# Reading a nanobody interface on a DUF1476 protein

The surface this nanobody covers is mostly helical and rich in charge, with aspartates and arginines lying beside a small patch of leucine, alanine and tyrosine. It belongs to a DUF1476 domain-containing protein from Azospirillaceae.

Target: MTIFDEREMAFENKFIHDQETLFKVRARRARLLGEWAAGQLGLSGDDAAAYSRRLADEDFSAERVTELIDAVERDFADADVDVSRHRIEREAERLFHVARDQVMSQ

Starting nanobody: QVQLQESGGGLVQAGGSLRLSCAASGNTFSYDPMGWYRQAPGKEREFVAGITYSGSTNYADSVKGRFTISRDNAKNTVYLQMNSLKPEDTAVYYCAVLPYGPGGLGRAARYWGQGTQVTVSS

In silico complex, binder last:
């Protein structure tokens, strides 16, 4: 477990205590991260949507957010997208808050 | 686990045609790009054709105009129609799951099938 992983888990638990809500927020974050990553990969239309759905499906089977980040980092490396793991981590953190706000507002 | 099963290979005379099929099992890779690679004896495995979920295609220069890739997303199946076959097309053909990348298709296959032999006699 990385220092990012430990901080991210503590951070999420601090702001959301209802497990059903946390699940919805994490699912929304995965979709939002997939949309962002698809943009970095130069995908559009149905291919961007397909990428986001695949990433969201991987999140349902993942135990930790770092598995989602690992998947995006791998995809960027394979595609020679010059985006560091640190930036992916920052984006996932930012998108957790975006997802939370969206789930909480309906 | 991703499982890929190729079929449709065989022996054909130059100028003939074959249609390869690849059935993929598993729900998540039904959104992934898929493609075909081939490897002739003594040569490195090379890209032949790829197709994204939306149907965007890419072909190696050596097969353009002769080969057509297509997919049926409902069946998780990808096809390679090979026309005007040449002895140089003789190889083991591998179905593959590809990552996404610029233009829709990534560079390195992630999962491979067992391969199907295509032999083109002169």
């Amino acid at each position: 477990m990385t220092i990012f992983d430990e901080r991210e888990m503590a951070f999420e638990n601090k702001f959301i205590h209802d497990q059903e809500t946390l699940f919805k927020v994490r699912a929304r974050r995965a979709r939002l991260l997939g949309e962002w990553a698809a943009g970095q990969l130069g995908l559009s239309g149905d291919d961007a949507a397909a990428y986001s759905r695949r990433l969201a499906d991987e999140d349902f089977s993942a135990e930790r957010v770092t598995e989602l980040i690992d998947a995006v980092e791998r995809d960027f490396a394979d595609a020679d997208v010059d985006v560091s793991r640190h930036r992916i981590e920052r984006e996932a953190e930012r998108l957790f808050h975006v997802a939370r706000d969206q789930v909480m507002s309906q | 686990q991703v499982q890929l099963q190729e079929s449709g290979g065989g022996l054909v005379q130059a100028g003939g045609s074959l249609r390869l099929s690849c059935a993929a099992s598993g729900n998540t890779f039904s959104y992934d790009p898929m493609g075909w690679y081939r490897q002739a004896p003594g040569k490195e495995r090379e890209f032949v054709a790829g197709i994204t979920y939306s149907g965007s295609t890419n072909y190696a220069d050596s097969v353009k105009g002769r080969f057509t890739i297509s997919r049926d997303n409902a069946k998780n199946t990808v096809y390679l129609q090979m026309n005007s076959l040449k002895p140089e097309d003789t190889a083991v053909y591998y179905c593959a799951v590809l990552p996404y990348g610029p233009g829709g298709l990534g560079r390195a296959a992630r999962y491979w099938g067992q391969g199907t032999q295509v032999t083109v006699s002169s």

Every structure and binding outcome here comes from computation, and none is measured. Numbering runs sequentially along each chain, with no antibody scheme. Each step mutates the nanobody and is compared with the running best, initially the starting design.

## Step 1: Y31D/P102L/R107Y

In CDR1, Y31 rests against target A50, R53 and R54. In CDR3, P102 meets target A79, and R107 forms a salt bridge with target D80. Judge this variant: does binding drop?

Prediction: Yes, it drops sharply. No reliable pose emerges. Losing the tyrosine's broad face may hurt, but the three mutations cannot be separated.

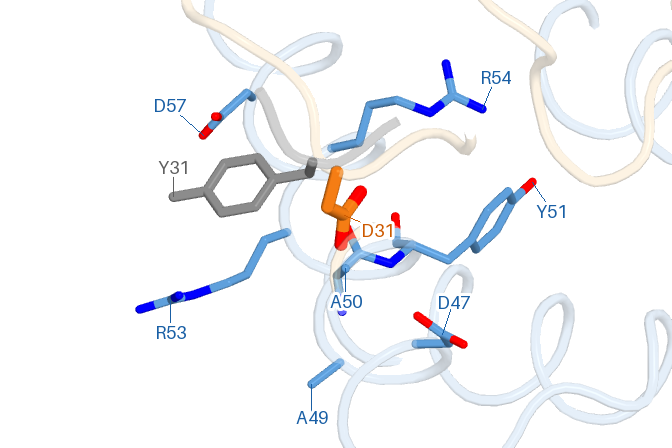
Y31D overlaid on the earlier pose near target A50, R53 and R54, with the old side chain gray, the new orange and target residues blue. The close-ups each come from a single predicted structure, whose polar contacts are dashed; the description keeps to bonds found in a majority of the models.

## Step 2: Y31N/Y53S/G104S

Y31 and CDR2's Y53 both lean on target A50, while CDR3's G104 grazes target L43. Would these mutations be a step backward?

Prediction: Yes, binding worsens greatly. The variant cannot be placed with confidence. Two small polar side chains probably cover the target helix poorly compared with two rings.

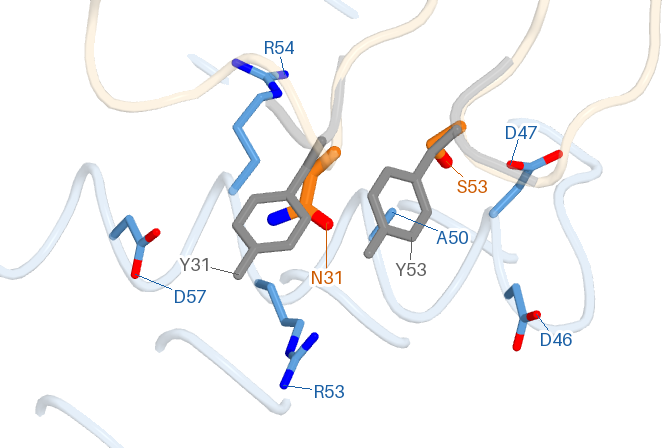
Y31N and Y53S overlaid on the earlier pose around target D47, A50 and R53.

## Step 3: Y100M/R110G

In CDR3, Y100 lies against target L43, D47 and Y51. R110 pairs with target D75 and D78, despite nearby positive charges. Is it true that binding would be unaffected?

Prediction: No, it would fall steeply. The pose becomes uncertain, plausibly because an aromatic anchor and the salt bridges disappear together.

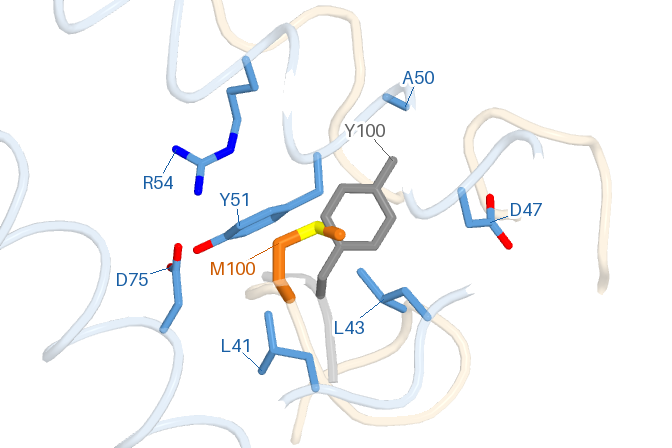
Y100M among target L43, D47, Y51 and R54.

## Step 4: D32Y/G101S

CDR1's D32 makes a salt bridge with target R54, and CDR3's G101 brushes target L41, L43 and A79. Does this pair leave binding intact?

Prediction: Yes, and it improves it, becoming the running best. Y32 packs against target R54 and hydrogen-bonds to it and to E58, while S101 only skims A79. Binder Y100 also gains packing and a hydrogen bond with R54. Surrounding that arginine with rings may be worth more than pairing its charge, though S101 could contribute.

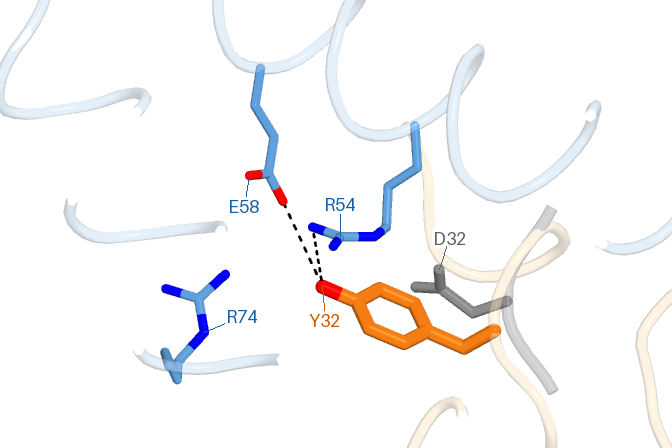
D32Y beside target R54 and E58.

## Step 5: Y32E/S54N/R107V

Y32 holds target R54 and E58, CDR2's S54 hydrogen-bonds to target D47, and R107 pairs with target D80. What's the effect on binding?

Prediction: Negative, strongly so. No dependable pose remains. Glutamate lacks the ring, and asparagine may fit the serine's position badly.

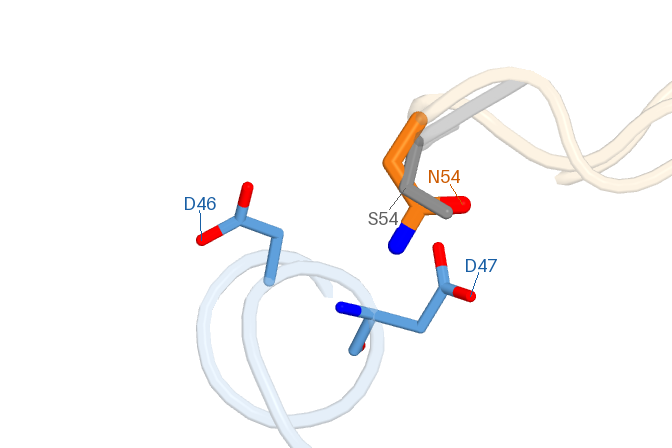
S54N overlaid on the earlier pose beside target D46 and D47.

## Step 6: Y31R/Y32V/Y100L

All three tyrosines touch target R54, and Y100 also reaches target L41, L43 and Y51. Judge the triple replacement: does binding drop?

Prediction: Yes, by a wide margin. The placement is unreliable. These mutations strip the rings from around R54, and R31 probably adds repulsion near the target's arginines.

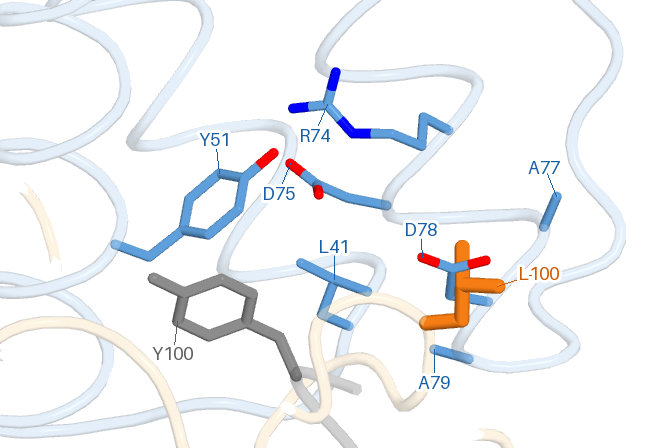
Y100L overlaid on the earlier pose near target L41, Y51 and D75.

## Step 7: Y31Q/T52N/S54K

Y31 covers target A50, R53 and R54, while CDR2's T52 and S54 hydrogen-bond to target D47. Would this set be a step backward?

Prediction: Yes, a long one. No convincing complex forms. Lysine could in principle pair with D47, but any benefit seems outweighed by disturbing two loops.

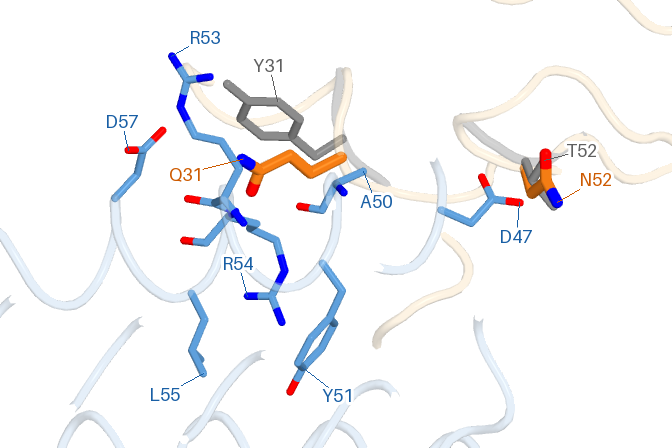
Y31Q and T52N overlaid on the earlier pose near target D47, A50 and R54.

## Step 8: S54F/R110Q

S54 binds target D47 through both backbone and side chain. R110 rests on target R74 and pairs with D78. Is it true that these swaps would leave binding unaffected?

Prediction: No, it would drop a great deal. The pose is unresolved. Phenylalanine may be too bulky beside D47, and neutral glutamine cannot keep the salt bridge.

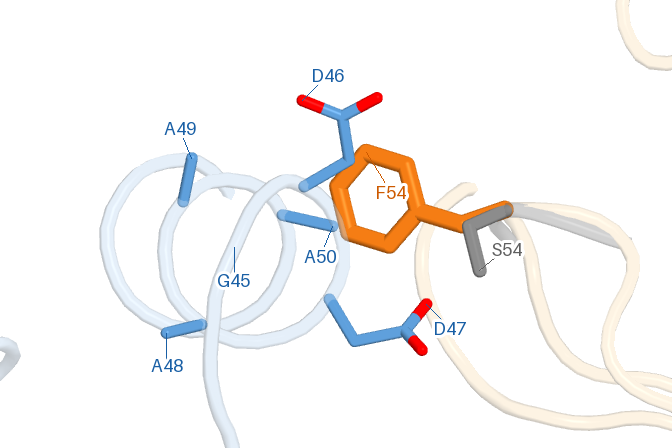
S54F overlaid on the earlier pose near target D46 and D47.

## Step 9: S54G/Y100W/R107D

S54 grips target D47, Y100 sits among target L41, L43, Y51 and R54, and R107 bridges to target D80. Does this combination leave binding intact?

Prediction: Yes, and it strengthens it, so all three mutations carry forward. W100 packs against target L41, A50, Y51, R54 and D75, giving up the hydrogen bond to R54. G54 keeps the backbone bond to D47, while D107 makes no lasting contact. The larger ring is a plausible source of the gain, and the D80 salt bridge appears dispensable.

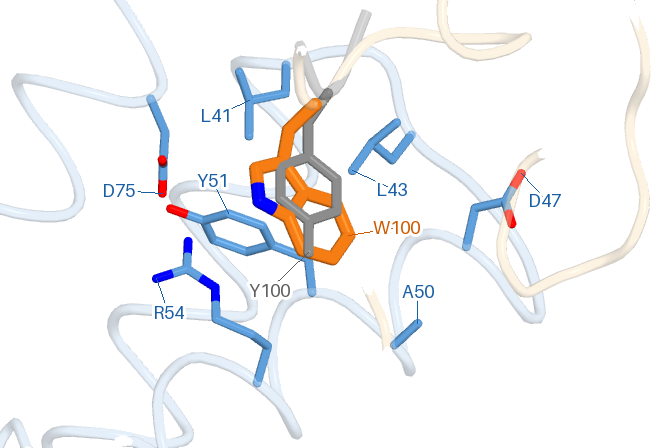
Y100W among target L41, A50, Y51, R54 and D75.

## Step 10: T52V/P99A

T52 packs and hydrogen-bonds against target D47, and CDR3's P99 rests on target D78. What's the effect on binding?

Prediction: Negative, and heavily so. No trustworthy pose appears. Proline may help hold CDR3 in shape, but the contacts leave the cause unsettled.

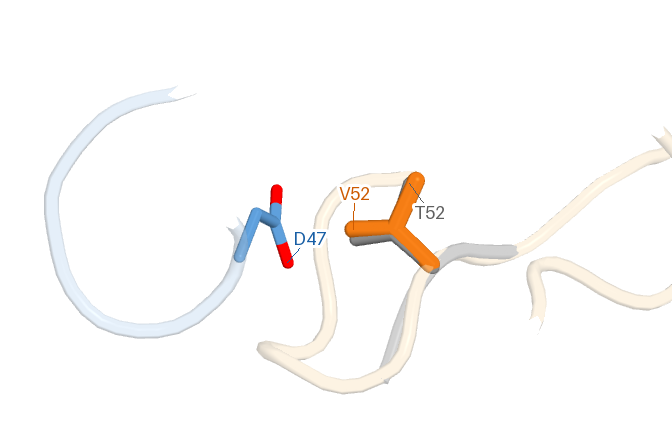
T52V overlaid on the earlier pose beside target D47.

## Step 11: P99I/R110P

P99 and R110 both touch target D78, the arginine through a salt bridge. Judge this variant: does binding drop?

Prediction: Yes, severely. Its position on the target is uncertain. The charge pair is gone, and removing one proline while adding another may reshape CDR3.

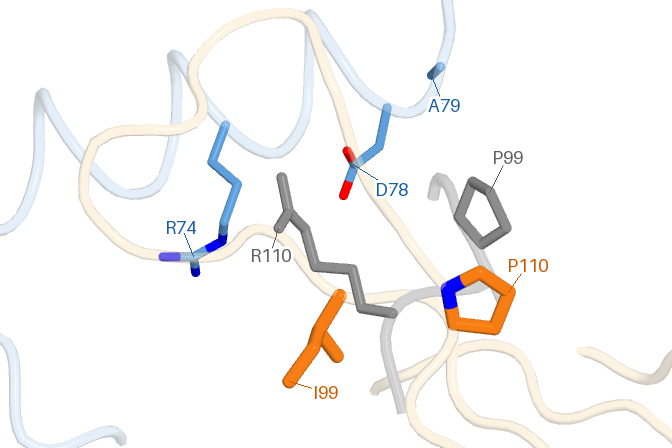
P99I and R110P overlaid on the earlier pose near target R74, D78 and A79.

## Step 12: T52M/G54S/Y111V

T52 and the backbone of G54 hydrogen-bond to target D47, while CDR3's Y111 has no stable target contact. Would these mutations be a step backward?

Prediction: No, a step forward, and the new running best. M52 packs against D47 without a hydrogen bond, and the restored S54 regains its side-chain bond. Binder Y53 adds a backbone bond to D47 and packing against target D46. V111 stays out of contact. CDR2 seems better seated, although no single mutation can claim the credit.

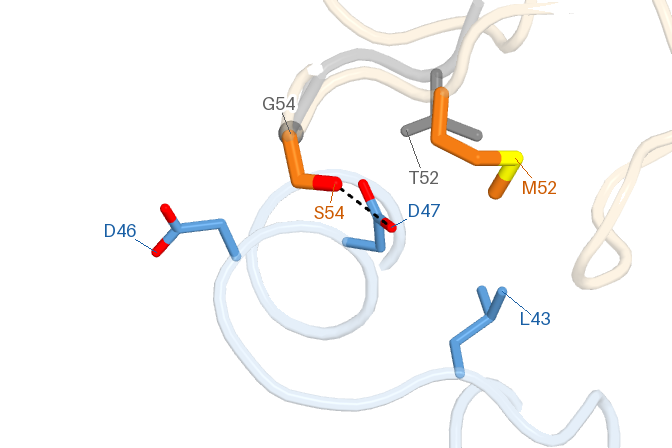
T52M and G54S near target L43, D46 and D47.

## Step 13: T28S/Y53M/S54A

CDR1's T28 touches target E58, Y53 covers target D46 and A50, and S54 bonds to target D47. Is it true that binding would be unaffected?

Prediction: No, it would fall a long way. S28 loses contact. M53 and A54 still pack locally and keep their backbone bonds to D47, but the serine's side-chain bond is gone, and binder W100 leaves target A50. Several small losses may add up.

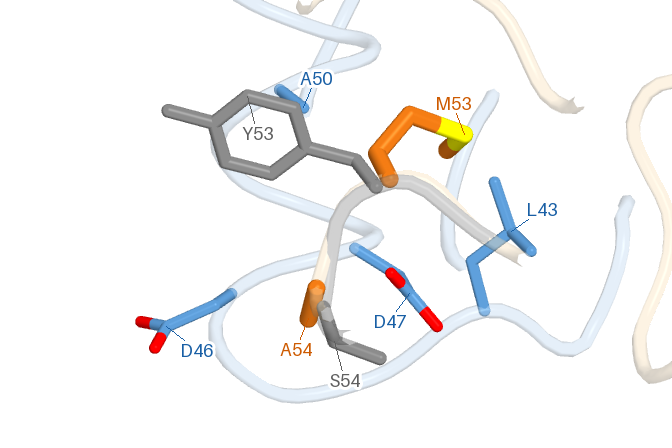
Y53M and S54A beside target D46, D47 and A50.

## Step 14: Y31L/Y32D/S101D

Y31 now also hydrogen-bonds to target D57. Y32 contacts target R54 and E58, and S101 lightly touches target L41, L43 and A79. Does this trio leave binding intact?

Prediction: No, it impairs it badly. No credible pose is found. Both CDR1 rings vanish, and D101 likely puts a charge beside nonpolar groups.

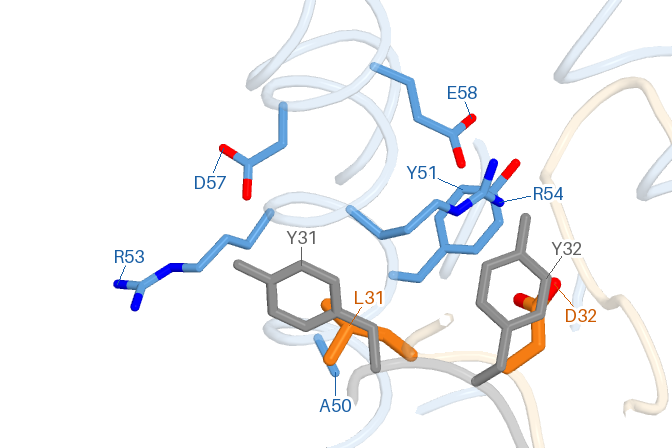
Y31L and Y32D overlaid on the earlier pose near target R54, D57 and E58.

## Step 15: Y32E/P102H

Y32 lies along target R54 and bonds to E58, while P102 nestles against target G42 and L43. What's the effect on binding?

Prediction: Negative. E32 forms a salt bridge with R54, but H102 only grazes target L41 and L43. Binder Y31 loses target D57, and Y53 loses its backbone bond to D47. Even with another new bridge, from binder R110 to target D75, charge pairing apparently cannot compensate.

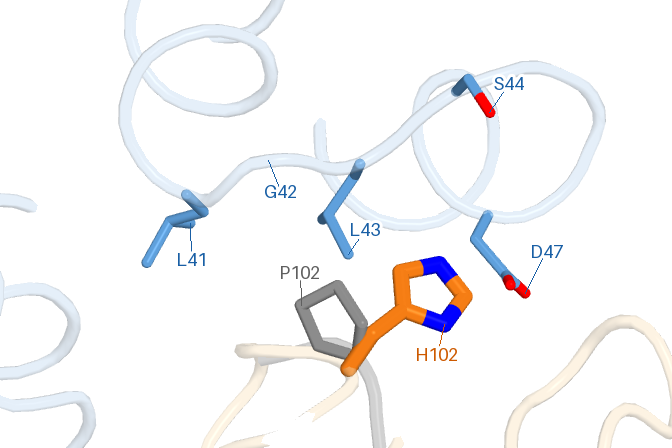
P102H near target L41, G42 and L43.

## Step 16: T28R/M52Y/S54K

T28 meets target E58, while M52 and S54 flank target D47. Judge these larger side chains: does binding drop?

Prediction: Yes, dramatically. The complex has no well-defined pose. The new charges complement the target on paper, but tyrosine and lysine may overcrowd D47.

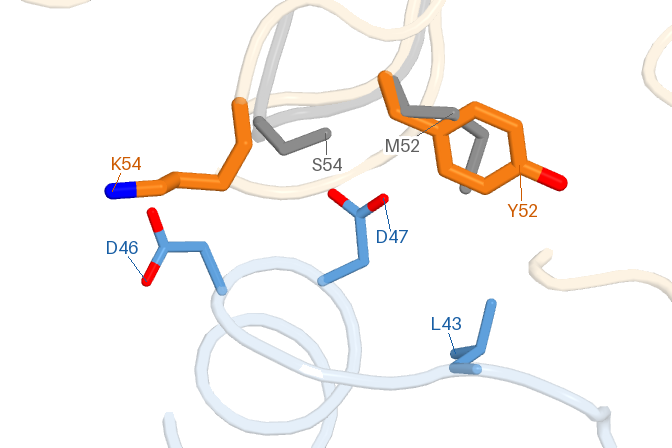
M52Y and S54K overlaid on the earlier pose near target D46 and D47.

## Step 17: T28K/P102V

T28 packs against target E58, and P102 against the target loop at G42 and L43. Would this pair be a step backward?

Prediction: Yes, binding worsens. Neither new side chain keeps steady contact, and binder Y53 loses its packing on target D46 and backbone bond to D47. Proline's rigid ring may suit that loop better than valine.

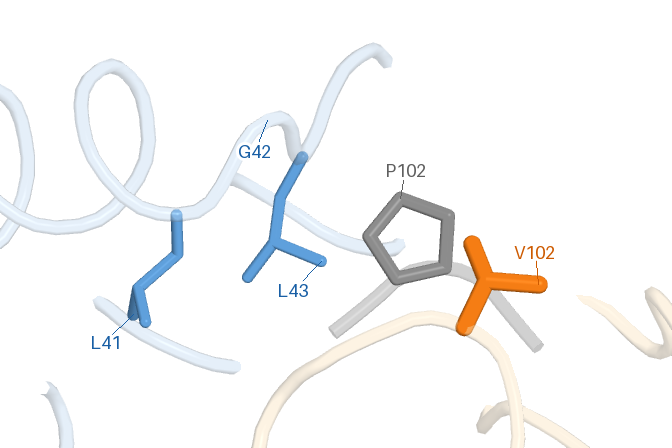
P102V near target L41, G42 and L43.

## What this target wants

The overall best comes from step 12 and carries D32Y/T52M/Y100W/G101S/R107D/Y111V. It is predicted to bind far better than the start, with moderate confidence in the modelled interface.

Final nanobody: QVQLQESGGGLVQAGGSLRLSCAASGNTFSYYPMGWYRQAPGKEREFVAGIMYSGSTNYADSVKGRFTISRDNAKNTVYLQMNSLKPEDTAVYYCAVLPWSPGGLGDAARVWGQGTQVTVSS

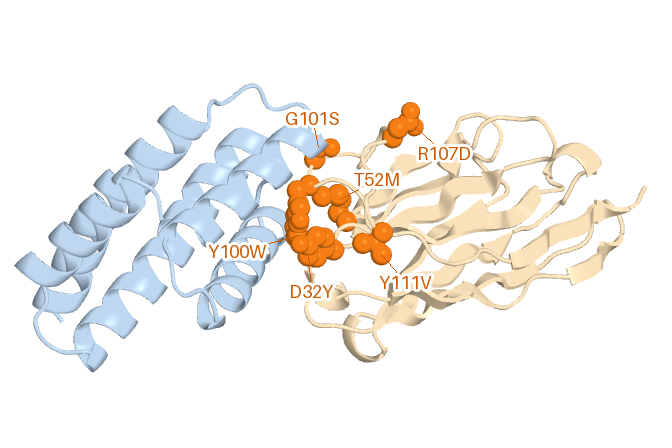
The final complex, with the target pale blue, the binder pale orange and side chains that differ from the start as orange spheres.

The predictions favor aromatic rings around target R54: tyrosines at binder positions 31 and 32, which also hydrogen-bond to target D57 and E58, and tryptophan at 100, which reaches target L41 and Y51. Around target D47, they favor methionine at binder 52, tyrosine at 53 and a small residue at 54, with serine offering an extra hydrogen bond. They also favor keeping binder T28 against target E58, P99 and R110 against target D78, and P102 against target G42 and L43.

They argue against trading rings for charged or aliphatic side chains, adding bulk at binder 54, and choosing mutations by opposite charge alone. Because every step changes several residues, these preferences remain inferences from combinations.